Side-chain recognition at the strand edge of an OstA-like domain

The target was an organic solvent tolerance-like (OstA-like) N-terminal domain-containing protein from the PVC group of bacteria. Its sequence, which may represent one domain of the protein, was: MKKLLFILMVAGVCLGQTQDLLVGMEVSGFRVPDYDDQGQLRAQLYGERAKVLENGEVQITNLKIEMYKDGEVAMTVFSPHCFFNKDSRQAHSEGRVLIESGLMTIVGRGFTWSAEAGRFEILHDSKVLVKEAAKTNMKELEL

The site comprised several β-strands and adjoining loops, with both nonpolar and charged side chains. The starting design was a 74-residue minibinder: DEEDEEDDEERAKLLLKLLEERLLEENKDDGSKPIKFEVELFERREGGKIYAILKITFLVDDDPWFDIYIRFNQ

A model of the two together, with the target as the first chain:
């Protein structure tokens, strides 16, 4: 499937002397699918720009992650900036993060994400807006 | 405003209570509805500091799917 070619383009790190030729490489408008052990689409990672850094991490601008359940988007994550480590399959950022779902909206500053563990951690300045709860809950959950 | 330093831990406890109440409302329907998330508040020691952590576990068909940990300062 053509999806694997996009993963290779973003991760673009080769061992040996050719790694120096990939540092600084930048791609625009990319999409990287992630599949579970049963081959079902688990997430899709989008970015406006991706740049390969000397340390092997990928700097991503205007990140969007769509998290899937039964073929439909159940949760979406946005951040203006993050760093992705292809070896650990983890992302981190000191920037803002917005998590949207049908049950709640979570915002914060600073995050880590592990695709393998299915885990986000919001580090600072968190606010949670609970949807479909009593209306007064929204004012009590803002920080 | 002056409650902010004390409020972070109290806000975490209040959020836990509100989310637990939200779960009860989802489950009080005429029949059982699937629980769509679980919430847990605990402390984590890291770097000599103690943080209040609110863990939200989203469920798919009653199985854990995805975790969000929210760190509260103090």

The binder's third strand paired with the target backbone at G118, F120 and I122, while its first helix and other two strands touched the surrounding surface. All structures and binding outcomes here came from model prediction, not from experiment. Each variant was made from, and compared with, the best design so far, called the working design. Changes always refer to binder residues.

1. R11S + R44K, in the first helix and first strand, was predicted to be harmless but no help. Serine lost the arginine's contact with target L143, while lysine kept the positive charge and the salt bridge to target E121. Elsewhere, binder E6 paired with target K127, and binder D7 hydrogen-bonded to the backbone of target D125, at the price of bringing like charges together. The starting design remained the working design.

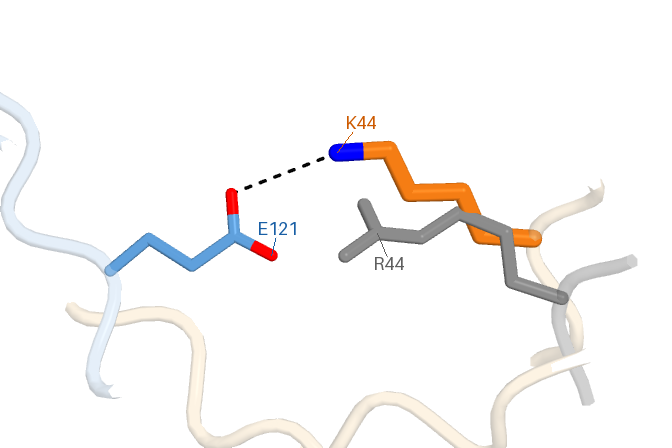
R44K beside target E121, with the old side chain gray, the new one orange and target residues blue. Throughout, dashed lines are the polar contacts of just the one model drawn; only those that persist from model to model count as bonds in the text.

2. R22E + F66L, in the helix and third strand, was predicted to diminish binding. Binder R22 had formed a salt bridge with target E132, which glutamate would be expected to repel. Binder F66 had rested among target M67, M75, W113, G118, R119 and F120, where leucine offered less surface. The model could not place the variant reliably, so neither change could be singled out, and both were dropped.

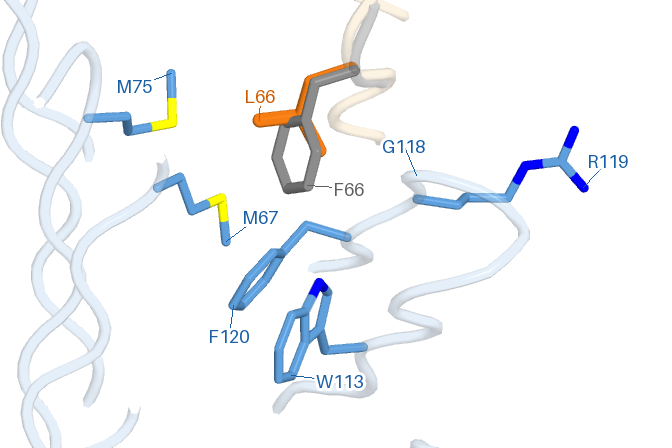
F66L among target M67, M75, W113 and G118 to F120.

3. R22H + R71K, in the helix and third strand, left predicted binding about the same. Histidine lay against target V130 and E132 without a salt bridge, and binder L19 lost touch with target V130. Lysine gave up the bridge to target E121 but preserved the backbone bond to target I122 and the contact with target L123. Neither bridge seemed essential, but the variant was not kept.

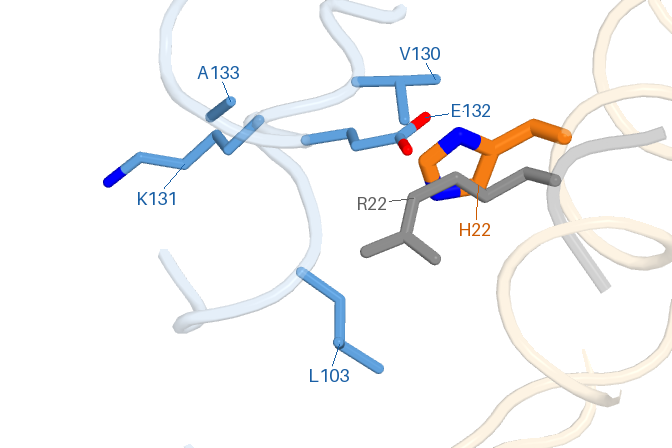
R22H near target V130, K131 and E132.

4. With R22H + R44H, in the helix and first strand, the predicted effect was negative. The arginines had paired with target E132 and E121, and mostly neutral histidines would replace those charges poorly. No dependable complex emerged, and the pair was discarded. Since R22H had been tolerated in variant 3, suspicion fell on R44H or the combination.

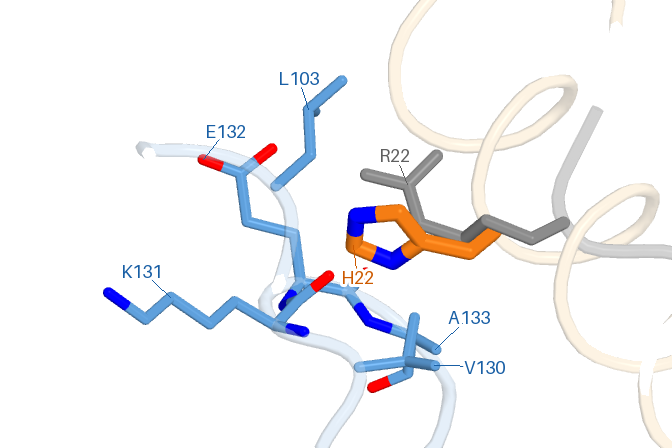
R22H near target V130 to A133, with the variant superimposed on the earlier design's pose.

5. I68Y + Y69Q, both in the third strand, was predicted to be very harmful and was rejected. Binder I68 had nestled against target M75, I99 and I106, while Y69 lay along target R119 and E121 and made backbone bonds to target F120 and I122. The new arrangement was uncertain, but tyrosine may have been too large and polar for the isoleucine's place, and glutamine offered less nonpolar surface than the ring it replaced.

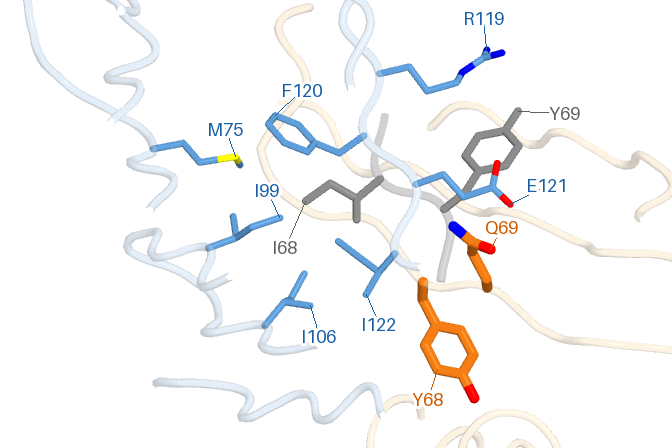
I68Y + Y69Q near target M75, I99, I106 and R119 to I122, overlaid on the earlier design's pose.

6. R22G + K36N, in the helix and first strand, was less likely to bind, by the model. Glycine removed the side chain that had reached target E132 and may also have loosened the helix. Binder K36 had only grazed target L103. With no trustworthy placement to inspect, the cause stayed open, and the working design stood.

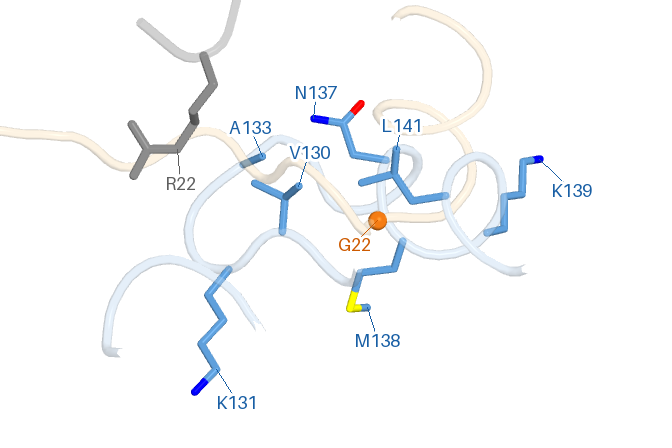
R22G near target V130, K131 and A133, with the variant laid over the earlier design's pose.

7. F66H + I70H, both in the third strand, was predicted to diminish binding sharply. Binder F66 had occupied the patch around target M67 and M75, and I70 had touched target I106. The model found no convincing complex, plausibly because burying polar histidines on these oily surfaces would cost them their hydrogen bonds to water. Neither change was kept.

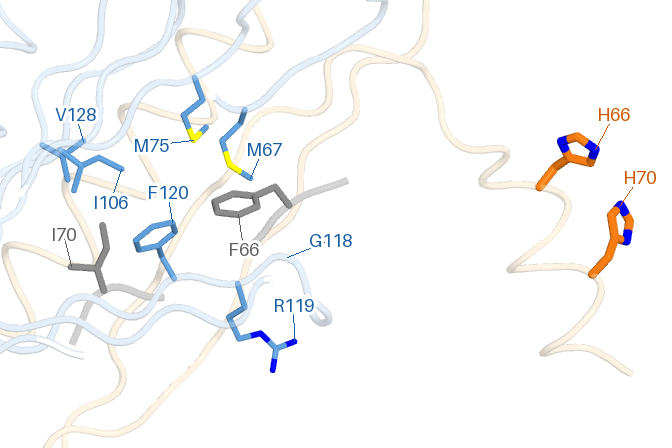
F66H + I70H near target M67, M75, I106 and F120, superimposed on the earlier design's pose.

8. For I53F + F66R, in the second and third strands, the predicted effect was negative. Binder I53 had made only glancing contact with target E121. Arginine at 66 would bring a charge to the target's methionines, close to target R119, which offered a likely explanation. The pose was unreliable, however, and I53F could have contributed. The pair was set aside.

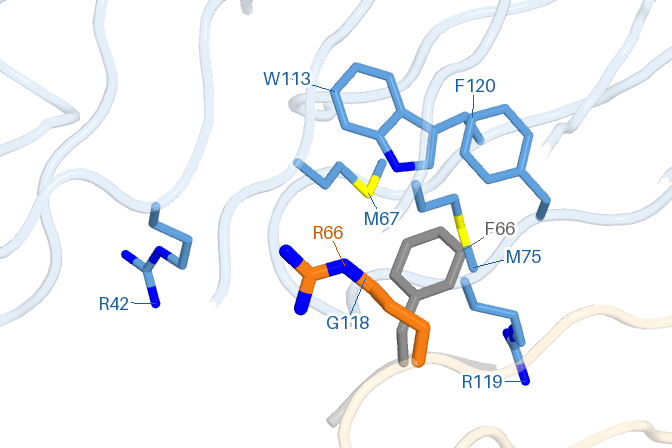
F66R among target R42, M67, M75, W113 and R119.

9. L15M + I68L, in the helix and third strand, was predicted to be harmful. Binder L15 had leaned on target V128 and L141, and I68 on target M75, I99 and I106. Both replacements stayed nonpolar, yet the binder's position became uncertain. Leucine lacks the β-branching that suits isoleucine to a strand, so shape may have mattered, though the contacts could not settle this. Both changes were dropped.

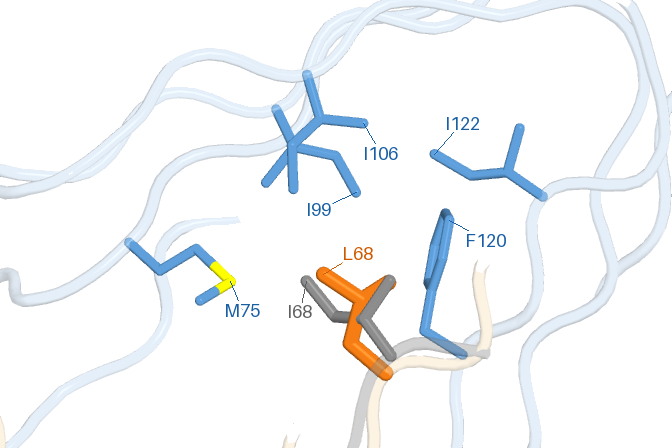
I68L beside target M75, I99, I106, F120 and I122.

10. D67W + I68Y, adjacent in the third strand, was far less likely to bind, by the model. Binder D67 had lain against target R119 and made backbone bonds to target G118 and F120. Tryptophan removed a negative charge beside that arginine, while tyrosine again put bulk where isoleucine had met target I99. The variant had no settled pose and was rejected. Its resemblance to variant 5 cast suspicion on I68Y.

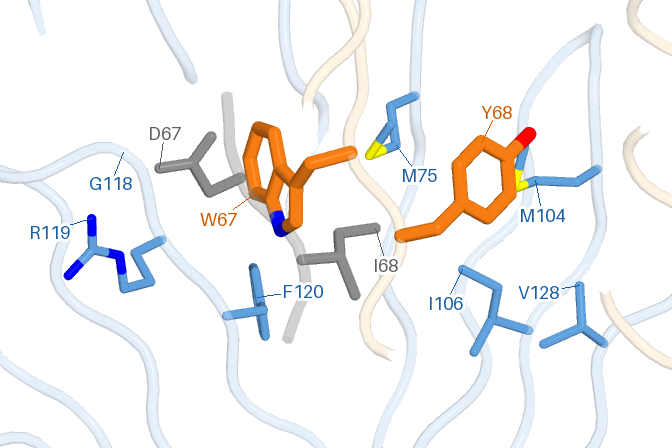
D67W + I68Y near target M75, I106 and G118 to F120, overlaid on the earlier design's pose.

11. L15K + I68M, in the helix and third strand, had a strongly negative predicted effect. Lysine brought charge where leucine had covered target V128 and L141, and flexible methionine replaced the compact isoleucine facing target M75, I99 and I106. Either could have spoiled a nonpolar fit, but the modelled complex was too doubtful to say. The working design stayed.

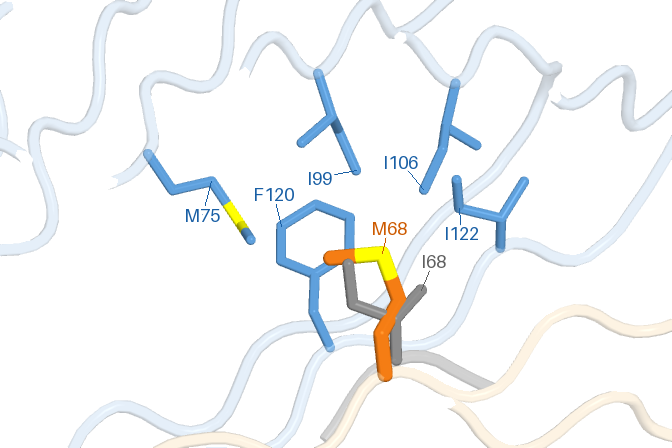
I68M beside target M75, I99, I106, F120 and I122.

12. L14M + I56D, in the helix and second strand, was predicted to diminish binding greatly and was discarded. Binder L14 had no stable target contact, whereas I56 had pressed against target M104. Although no reliable pose resulted, aspartate was the likelier cause, being charged, a poor strand former and ill matched to methionine.

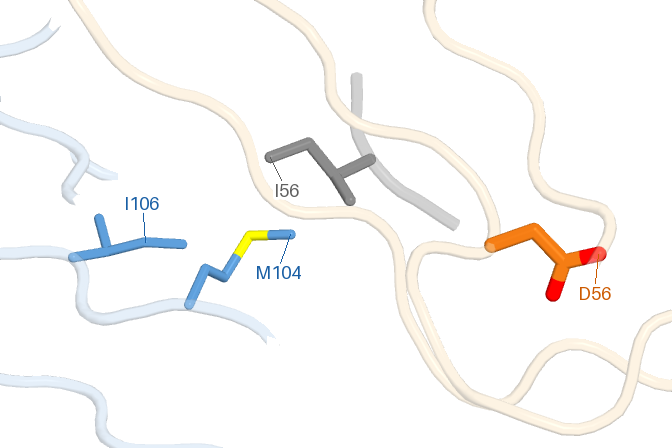
I56D near target M104 and I106, with the variant laid over the earlier design's pose.

13. With F66L + I68R, both in the third strand, binding became much less likely, by the model. Leucine reduced the side chain facing target M67 and M75, and arginine put a long, charged group where isoleucine had met target I99 and I106. The model could not dock the variant with confidence. Burying that charge seemed the greater liability, and neither change was retained.

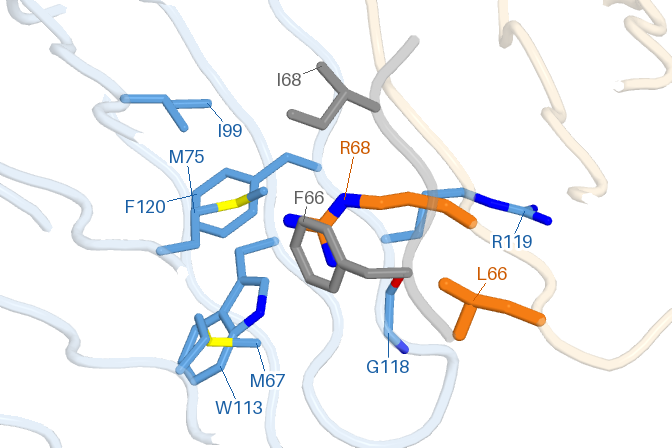
F66L + I68R near target M67, M75, I99 and F120, superimposed on the earlier design's pose.

14. L19R + R22A, both in the helix, was predicted to be harmful. Arginine replaced the leucine touching nonpolar target V130, and alanine was too short and uncharged to pair with target E132. The helix may thus have lost two holds at once, though its new position was uncertain. The starting design was still the working design.

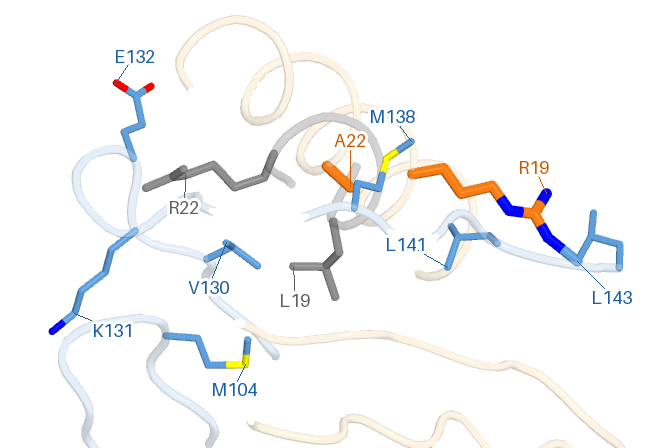
L19R + R22A near target V130, K131, E132 and L141.

15. F66L + I70L, both in the third strand, was predicted to boost binding and became the working design. Binder L66 kept target M67, M75 and G118 but released W113, R119 and F120. Binder L70 held target I106 and also reached I122 and S126. Binder F72 gained target S126, while R11 lost its contact with target L143. The wider reach at 70 may have outweighed the losses, although neither change was tested alone. Position 66 evidently did not require a ring, despite variants 2 and 13.

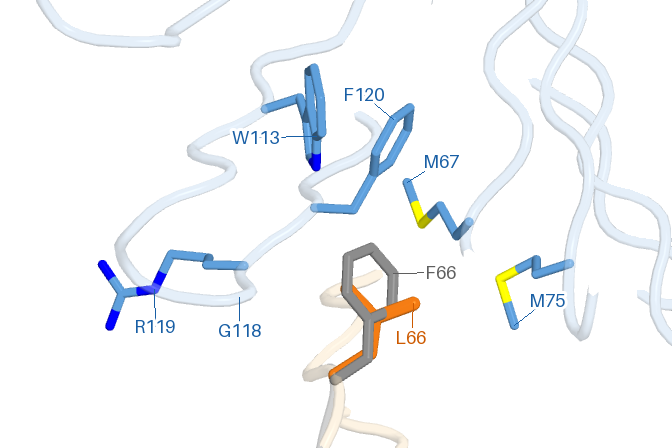
F66L among target M67, M75, W113 and G118 to F120.

16. R22E + I68V, in the helix and third strand, had a neutral predicted effect. Glutamate still touched target V130 but lost the arginine's bridge to target E132 and hydrogen bond to the target K131 backbone. Valine retained target I99 but not M75 or I106, and binder R11 lost a hydrogen bond to the target S126 backbone. The contacts did not explain why these losses cost so little. The pair was not adopted, but its tolerance suggested that R22E's effect depended on context.

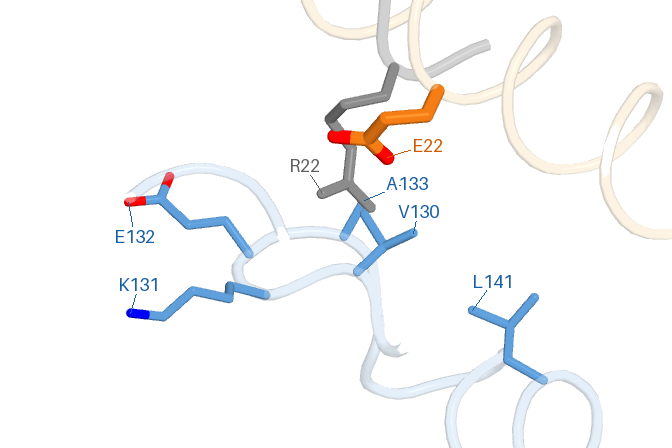
R22E near target V130, K131 and E132.

17. I68V + Y69L, adjacent in the third strand, was predicted to be helpful and was carried forward. Valine, β-branched like isoleucine, touched target I99 and I106 but not M75. Leucine preserved the tyrosine's contacts with target R119 and E121 and its backbone bonds to target F120 and I122. Binder D67 gained a salt bridge to target R119, although binder K55 also approached that like charge and L70 lost target I106. The smaller side chains may have let the paired strands settle more favorably.

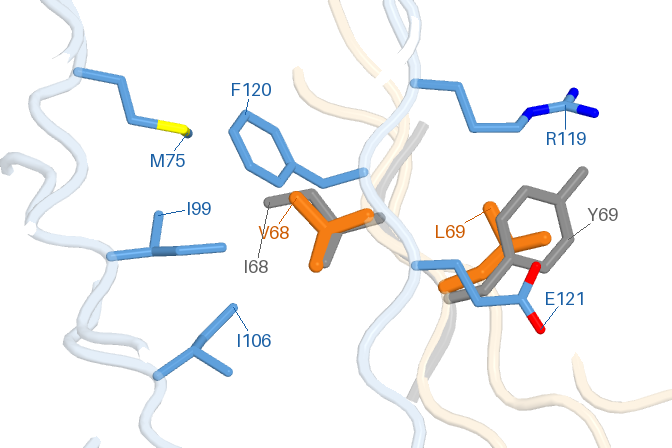
I68V + Y69L near target M75, I99, I106 and R119 to E121.

18. With V60W + W65F, in the second and third strands, the predicted effect was positive, and both changes were kept. Valine had touched only target K69, whereas tryptophan also reached target A74 and hydrogen-bonded to target D70. Phenylalanine retained target K69, A74 and M75 but gave up target M67 and Y68, including a hydrogen bond to the latter's backbone. Binder F58 gained target I106. The smaller ring at 65 may have made room for the larger one at 60.

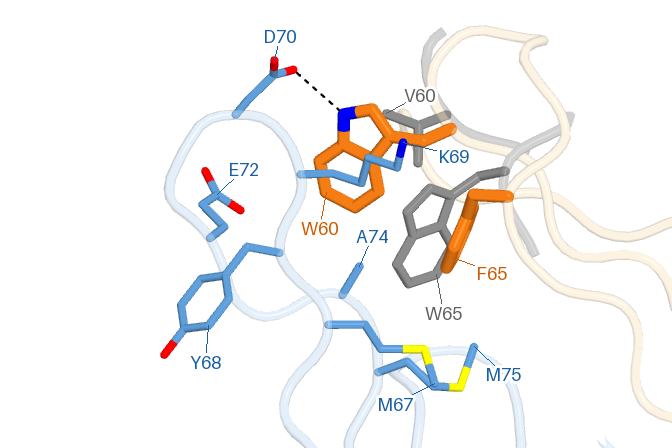
V60W + W65F beside target M67 to D70, E72, A74 and M75.

The best design overall combined V60W, W65F, F66L, I68V, Y69L and I70L. It had a confidently modelled interface and was predicted to bind far better than the starting design. Its sequence was: DEEDEEDDEERAKLLLKLLEERLLEENKDDGSKPIKFEVELFERREGGKIYAILKITFLWDDDPFLDVLLRFNQ

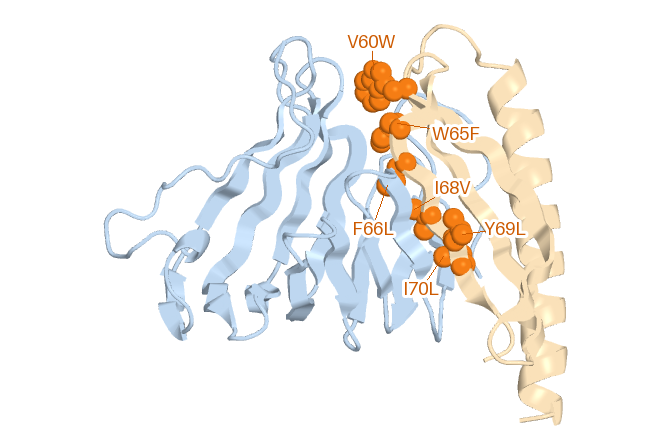
The whole final complex, with the target pale blue, the binder pale orange and side chains that differ from the start as orange spheres.

For this target, the predictions favored a binder strand whose residues 67, 69 and 71 paired with the backbone of target G118, F120 and I122. Between them, they favored modest nonpolar side chains: leucine at 66 against target M67 and M75, β-branched valine or isoleucine at 68 against target I99 and I106, and leucine at 70 against target I122. Leucine also suited 69, and aspartate at 67 complemented target R119.

Around that strand, the favored design placed aromatic rings at 60 and 65 beside target K69 and A74, nonpolar residues at 56 and 58 over target M104, and leucine at 15 against target V128. A positive charge at 44 suited target E121, while the salt bridges from 22 and 71 appeared dispensable. With the caution that every change was tested in a pair, the predictions argued against charged or polar side chains at 15, 19, 56, 66, 68 and 70, and against bulky or non-β-branched replacements at 68.